Nanobody mutants against a Bacteroidota DUF7660 domain-containing protein

The target was a DUF7660 domain-containing protein from Bacteroidota.

Target sequence: MTRKEFIEFIKEFRNDLENNKSEWENQTLENFLEAMERYTEDIQGYYDNFDFKMNADEPSWENFMNILIGSSIYE

Starting nanobody, numbered sequentially along the chain: EVQLVESGGGVVQPGGSLRLSCAASGFLALYLVISWVRQAPGKGPEWVSSIRGYDDNTLYADSVKGRFTISRDNSKNTLYLQMNSLRPEDTALYYCARDNGGGEDYGDPSGYDHSSQGTLVTVSS

The predicted pose of the binder on its target:
């Protein structure tokens, strides 16, 4: 995943928050950041469960994207 | 509002084929794993197959590998389960579920945040 592709993702992600806020579990900055912390701790388990062949300890645009997605819905 | 709606169940003879559909609306559904799960009469849920629409990453239970194919048409927000070489033991209620990654394993219902109602597949002579 490239930096340009991540930027396009962020544009769409922001649009989803604006237009589909009720679908987000975590709608405030405070809740989103709290969920981000927990999801980032757990995300290697998610990768392993679905055999995504990803390493959460190596920074990448795809890891950042997955963390942001999880932060919106993680309880 | 997230909705998962499945269709395509029915009665088919052993060796036959069916194609199930699951309409999975919403932006987040593209980036999250969606699974087909089945439940035979009197049994617990059994995970069948999963796809993440973002990169078409797919995974199959050993019991269906080589016979079932999961796919996604992003233009229709629909995923499909093509079931070939059907056997009587494939008889079950089939439903799709969106997984948030919270389960301890694939097929762990504690990870599902939305599920469809289910469509019956009967494989019988």
């Amino acid at each position: 995943m490239t930096r340009k592709e991540f930027i396009e993702f962020i544009k769409e992600f922001r649009n989803d928050l604006e237009n589909n806020k009720s679908e987000w579990e975590n709608q405030t900055l405070e809740n989103f950041l709290e969920a981000m912390e927990r999801y980032t701790e757990d995300i290697q388990g998610y990768y392993d469960n679905f055999d995504f062949k990803m390493n959460a300890d190596e920074p990448s645009w795809e890891n950042f994207m997955n963390i942001l997605i999880g932060s919106s819905i993680y309880e | 509002e997230v909705q998962l709606v499945e269709s395509g169940g029915g009665v088919v003879q052993p060796g036959g084929s069916l194609r199930l559909s699951c309409a999975a609306s919403g932006f987040l559904a593209l980036y999250l794993v969606i699974s087909w799960v089945r439940q035979a009469p009197g049994k617990g849920p059994e995970w069948v197959s999963s796809i993440r629409g973002y990169d078409d990453n797919t995974l199959y239970a050993d019991s269906v590998k080589g016979r079932f194919t999961i796919s996604r048409d992003n233009s229709k927000n629909t995923l499909y389960l093509q079931m070939n070489s059907l056997r009587p033991e494939d008889t079950a209620l089939y439903y799709c579920a969106r997984d948030n990654g919270g389960g301890e394993d694939y097929g762990d219902p504690s990870g599902y945040d939305h599920s469809s109602q289910g469509t019956l597949v009967t494989v019988s002579s």

All structures and binding outcomes here are computational predictions, and none was measured experimentally.

1. N100V left the modelled interaction essentially unchanged. Like the asparagine, valine rested against target Ile73. Backbone hydrogen bonds appeared from binder Val100 to target Tyr39 and from binder Val33 to target Tyr46, but brought no clear advantage. The starting nanobody remained the parent sequence.

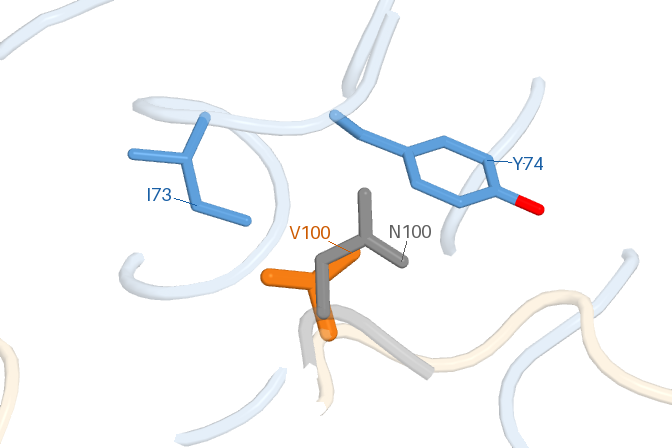
N100V beside target Ile73 and Tyr74, with the old side chain in gray, the new one in orange and target residues in blue. Here and below, any dashes link polar atoms that lie close in one sampled model; some don't hold up in repeat predictions, and the text doesn't count them.

2. L32Y + D105S was strongly disfavored by the calculation. In the parent sequence, Leu32 lay against target Ile69, while Asp105 only grazed target Asn49. The mutant could not be placed reliably on the target, leaving no new contacts to interpret. Tyrosine may have been too bulky for the leucine's site, but the two mutations were not separated. Neither was kept.

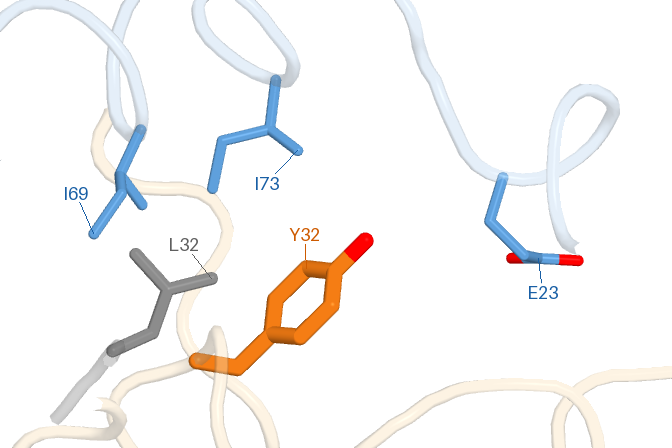
L32Y with target Glu23, Ile69 and Ile73.

3. F27W + G102V made the modelled interaction stronger. Binder Trp27 retained the phenylalanine's contacts with target Phe9, Glu12, Phe13 and Asp16, reached Ile69 as well, and formed a hydrogen bond to Glu12. Where binder Gly102 had only brushed target Tyr74, valine fitted against Tyr39, Asp42, Tyr46 and Tyr74. Binder Arg52 and Asn100 also gained hydrogen bonds to target Tyr46 and Tyr39, respectively. Both larger side chains plausibly buried more surface, though this comparison could not divide the credit. The double mutant became the parent sequence.

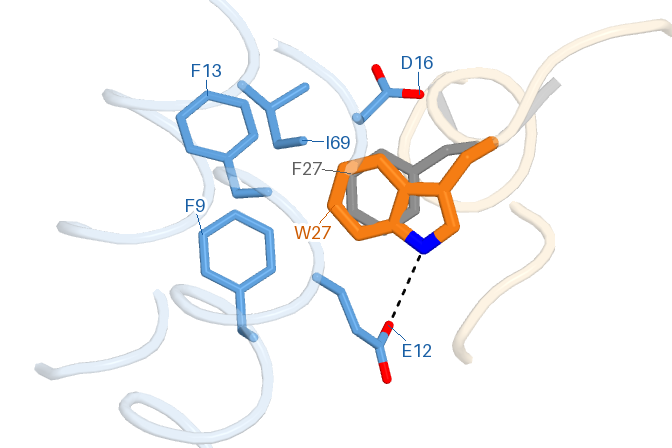
F27W with target Phe9, Glu12, Phe13, Asp16 and Ile69.

4. W27F weakened the modelled interaction and was discarded. Phenylalanine lost the hydrogen bond to target Glu12 and the contact with Ile69. Because binder Val102 stayed in place, this isolated a benefit from tryptophan, probably because its indole ring extends farther and carries an NH donor that phenylalanine lacks.

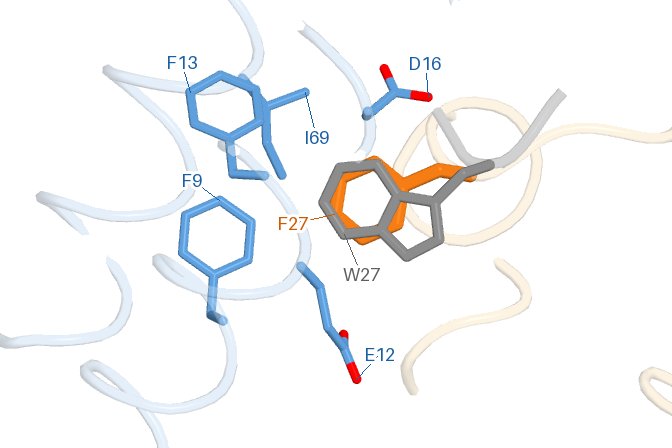
W27F among target Phe9, Glu12, Phe13, Asp16 and Ile69.

5. N57S + G101P was expected to reduce affinity sharply. Binder Asn57 had touched target Phe52, and the backbone of binder Gly101 had hydrogen-bonded to target Asn49. No trustworthy bound arrangement emerged for the mutant. Proline restricts the backbone and has no amide hydrogen, so it may have distorted the loop, although a cost from serine could not be excluded. The parent sequence stood.

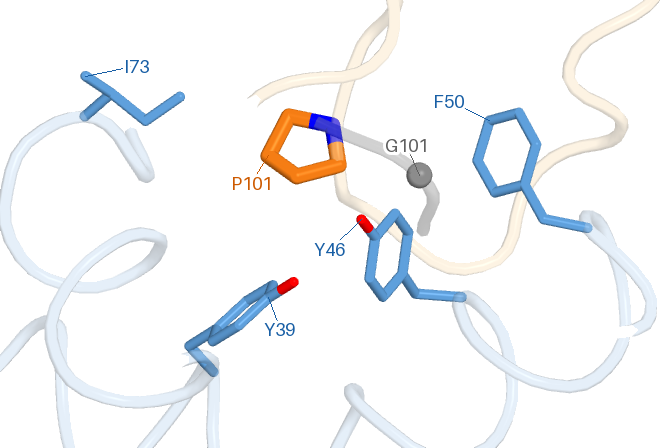
G101P near target Tyr39, Tyr46, Phe50 and Ile73.

6. N57H was favored by the calculation. Histidine kept the contact with target Phe52 and added a hydrogen bond to the backbone of target Phe50. Its ring seemed suited to this spot, offering a flat face to an aromatic neighbor and a polar nitrogen to the main chain. His57 joined Trp27 and Val102 in the parent sequence.

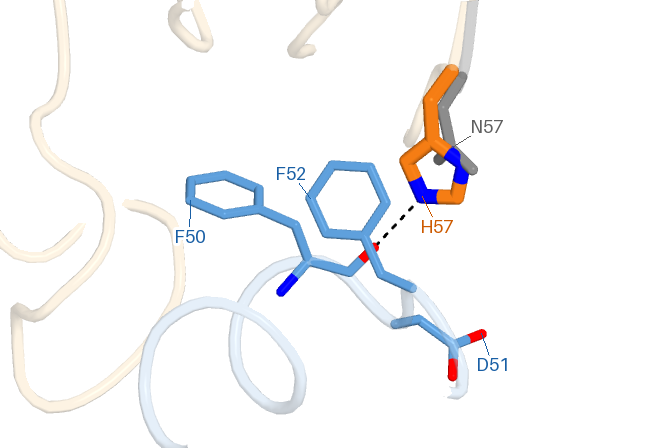
N57H beside target Phe50, Asp51 and Phe52.

7. With H57N + V102P, the modelled interaction became much weaker. Binder Asn57 gave up the hydrogen bond to target Phe50, while Pro102 kept the valine's partners and also touched target Tyr46. Farther away, binder Val2 and Leu32 lost contact with target Glu23 and Ile69, respectively, and binder Arg52 lost a hydrogen bond to target Asn66. Removing histidine probably explained part of the decline, and proline may have shifted how the nanobody sat. Both mutations were dropped.

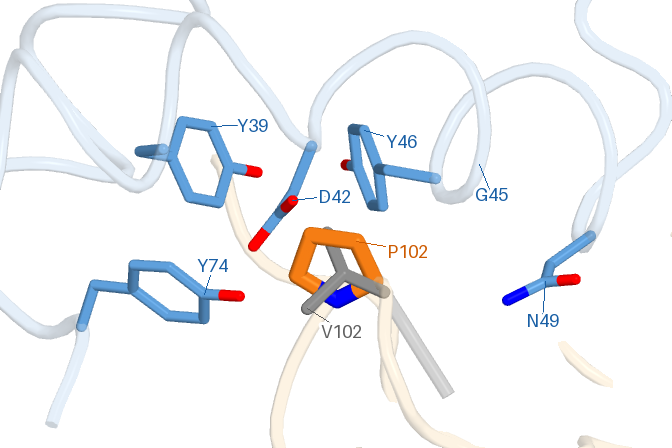
V102P with target Tyr39, Asp42, Gly45, Tyr46, Asn49 and Tyr74.

8. N100F was heavily disfavored in the calculation and was not retained. Binder Asn100 had made a backbone hydrogen bond to target Tyr39 and leaned on Tyr74, whereas phenylalanine contacted only Ile73. The hydrogen bonds from binder Trp27 to target Glu12 and from binder Arg52 to target Tyr46 also vanished, and new contacts elsewhere did not compensate. Since valine had been tolerated in the starting sequence, bulk seemed a likelier cause than lost polarity.

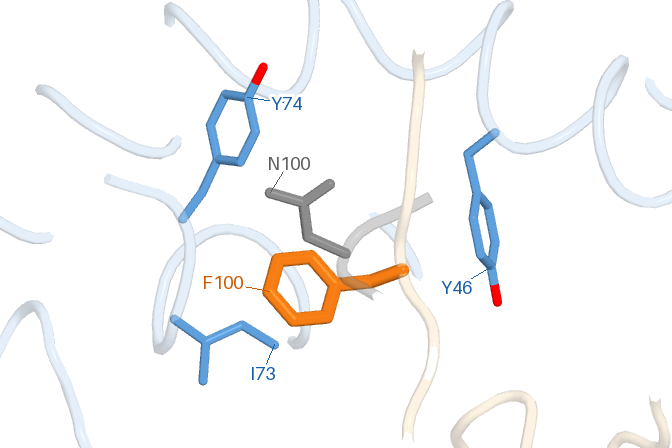
N100F near target Tyr46, Ile73 and Tyr74.

9. G101N was expected to reduce affinity. The backbone hydrogen bond to target Asn49 survived, but binder Asn100 lost its bond to target Tyr39, as did binder Arg52 to target Tyr46. Some extra packing appeared, including binder Val102 against target Tyr46. Making room for a side chain may have displaced the neighboring polar contacts, and the parent sequence kept its glycine.

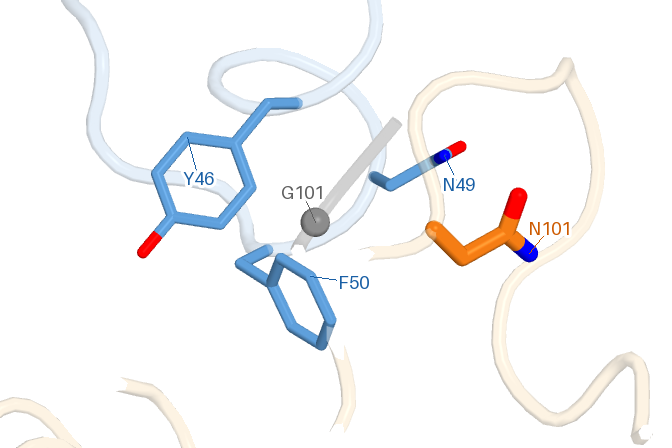
G101N with target Tyr46, Asn49 and Phe50.

10. W27F, now in the parent sequence carrying His57, again gave a weaker modelled interaction. As before, the smaller ring neither reached target Ile69 nor hydrogen-bonded to Glu12. The preference for tryptophan thus held in both backgrounds, and Trp27 stayed.

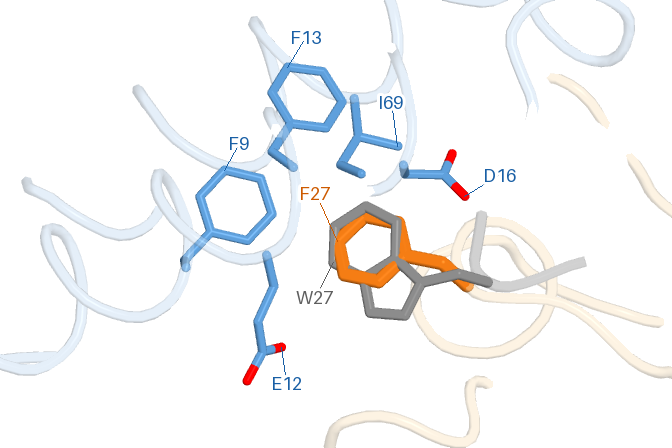
W27F beside target Phe9, Glu12, Phe13, Asp16 and Ile69.

11. G101Y greatly weakened the modelled interaction and was set aside. The backbone hydrogen bond to target Asn49 disappeared, and the new ring made only glancing contact with target Tyr74. Binder Asn100 lost its contacts with target Tyr39 and Tyr74, and binder Arg52 its bond to target Tyr46. Together with the asparagine and proline mutants, this suggested that the loop depended on glycine's small size or backbone freedom.

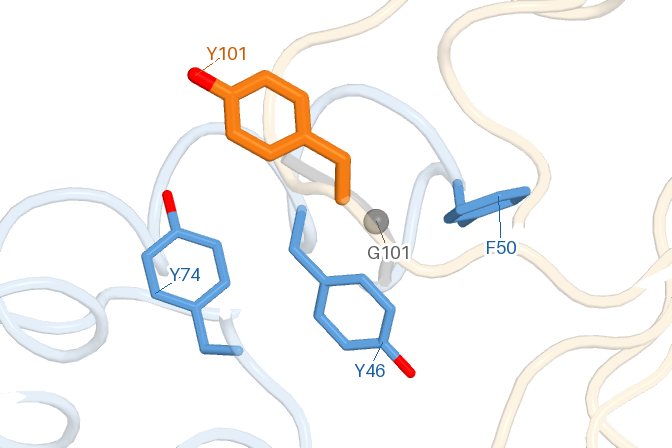
G101Y near target Tyr46, Phe50 and Tyr74.

12. Y106I was expected to enhance affinity. Tyrosine had contacted target Asn49 and Phe50, while isoleucine touched Phe50 alone. A compact nonpolar side chain may have fitted that ring better, but the contacts themselves did not explain the gain. Ile106 was carried into the parent sequence.

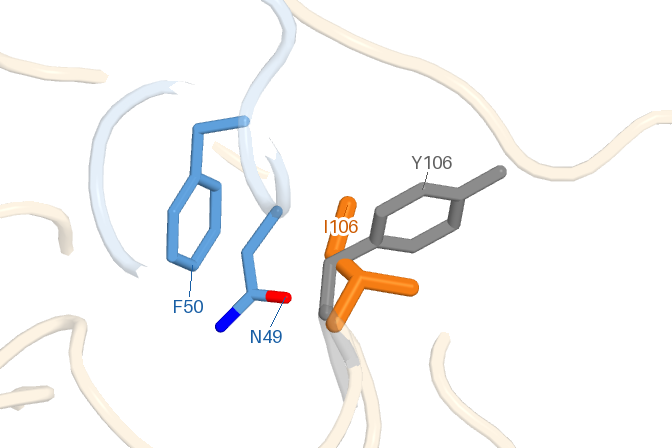
Y106I with target Asn49 and Phe50.

13. For L28Q + Y31K, the modelled interaction was far weaker. Binder Leu28 had loosely bordered several target residues, including Phe13, Trp24 and Ile73, and glutamine formed hydrogen bonds to target Asp16 and Ser72. Binder Lys31 made a salt bridge with target Glu12, replacing the tyrosine's packing against Phe9, Met65 and Ile69. Binder Trp27 also lost target Ile69, and binder Asn100 lost target Tyr39 and Tyr74. The new polar pairings apparently could not repay the lost hydrophobic contact, though each mutation's share was unknown. The pair was rejected.

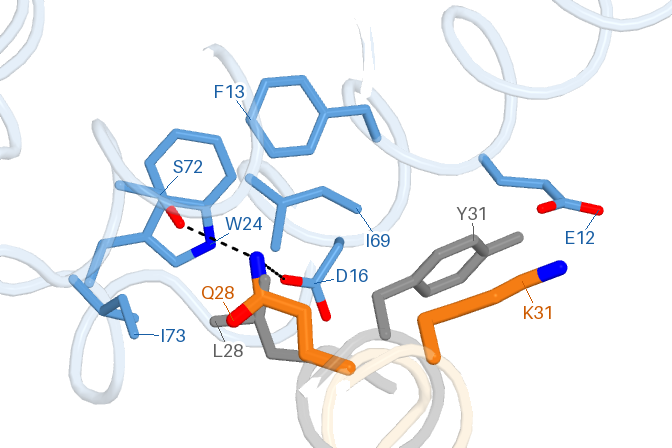
L28Q + Y31K with target Glu12, Phe13, Asp16, Trp24, Ile69, Ser72 and Ile73.

14. Y31E was expected to reduce affinity severely, and the parent sequence was retained. The mutant's position on the target was too uncertain for contacts to be assigned. Glutamate would presumably have put a negative charge where tyrosine had covered nonpolar target Phe9, Met65 and Ile69, with possible repulsion from nearby Glu12.

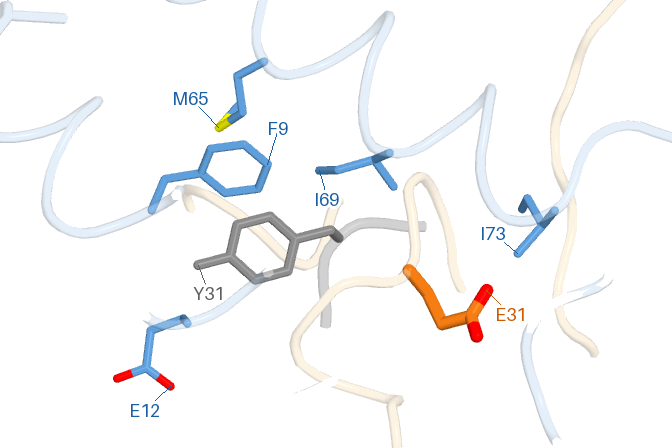
Y31E among target Phe9, Glu12, Met65, Ile69 and Ile73.

15. R52Q was disfavored by a wide margin in the calculation. Glutamine still hydrogen-bonded to target Tyr46 and lay against Phe52, but lost the salt bridge with Glu62 and the hydrogen bond to Asn66. Binder Trp27 also came away from target Ile69. Arginine's charge and reach both appeared to matter, and it was kept.

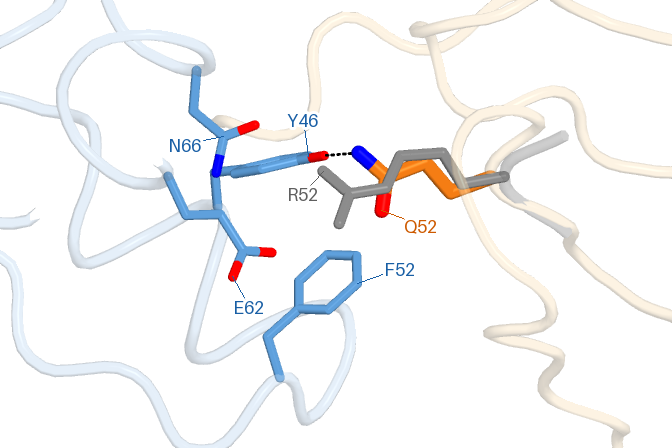
R52Q with target Tyr46, Phe52, Glu62 and Asn66.

16. Y31V produced a much weaker modelled interaction and was not adopted. Valine touched target Ile69 but fell short of Phe9 and Met65, and binder Trp27 lost its own contact with target Ile69. Hydrophobic character alone seemed insufficient here, since spanning the patch probably required a broad ring.

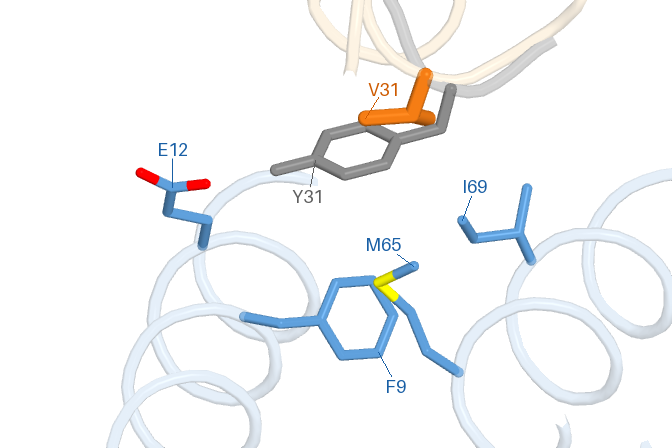
Y31V beside target Phe9, Glu12, Met65 and Ile69.

The best design overall was mutant 12, carrying F27W + N57H + G102V + Y106I. The calculation strongly favored it over the starting nanobody, and its interface was predicted with confidence.

Final sequence: EVQLVESGGGVVQPGGSLRLSCAASGWLALYLVISWVRQAPGKGPEWVSSIRGYDDHTLYADSVKGRFTISRDNSKNTLYLQMNSLRPEDTALYYCARDNGVGEDIGDPSGYDHSSQGTLVTVSS

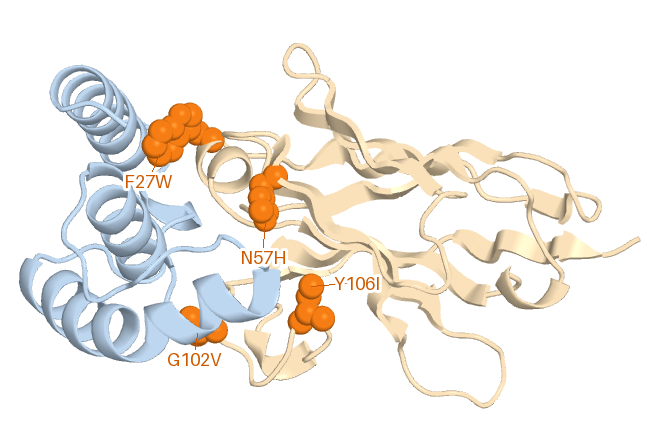
The whole final complex, with the target in pale blue, the binder in pale orange and the side chains changed by F27W + N57H + G102V + Y106I as orange spheres.

Against this target, the predictions favored large aromatic side chains over the helical surface formed by Phe9, Phe13, Met65 and Ile69. Binder position 27 did best as tryptophan, which combined packing with a hydrogen bond to target Glu12, and position 31 as tyrosine, with Leu32 alongside. Around target Phe50 and Phe52, they favored a long, positive Arg52 in the binder to reach target Glu62 and Asn66, a hydrogen-bonding ring at His57, and a compact nonpolar Ile106. In the binder's long loop, the preferred combination was a modest side chain at 100, glycine at 101 and valine at 102 against target Tyr39, Asp42 and Tyr74, although the valine's separate contribution was not established.

The predictions argued against small or charged residues at binder position 31, removal of the charge at 52, a bulky ring at 100 and replacement of Gly101. Proline at 101 or 102, glutamine at 28 and tyrosine at 32 appeared only in disfavored double mutants, so those warnings were less certain. New polar contacts accompanied predicted gains where the existing packing was preserved, but did not make up for uncovering the target's hydrophobic surface.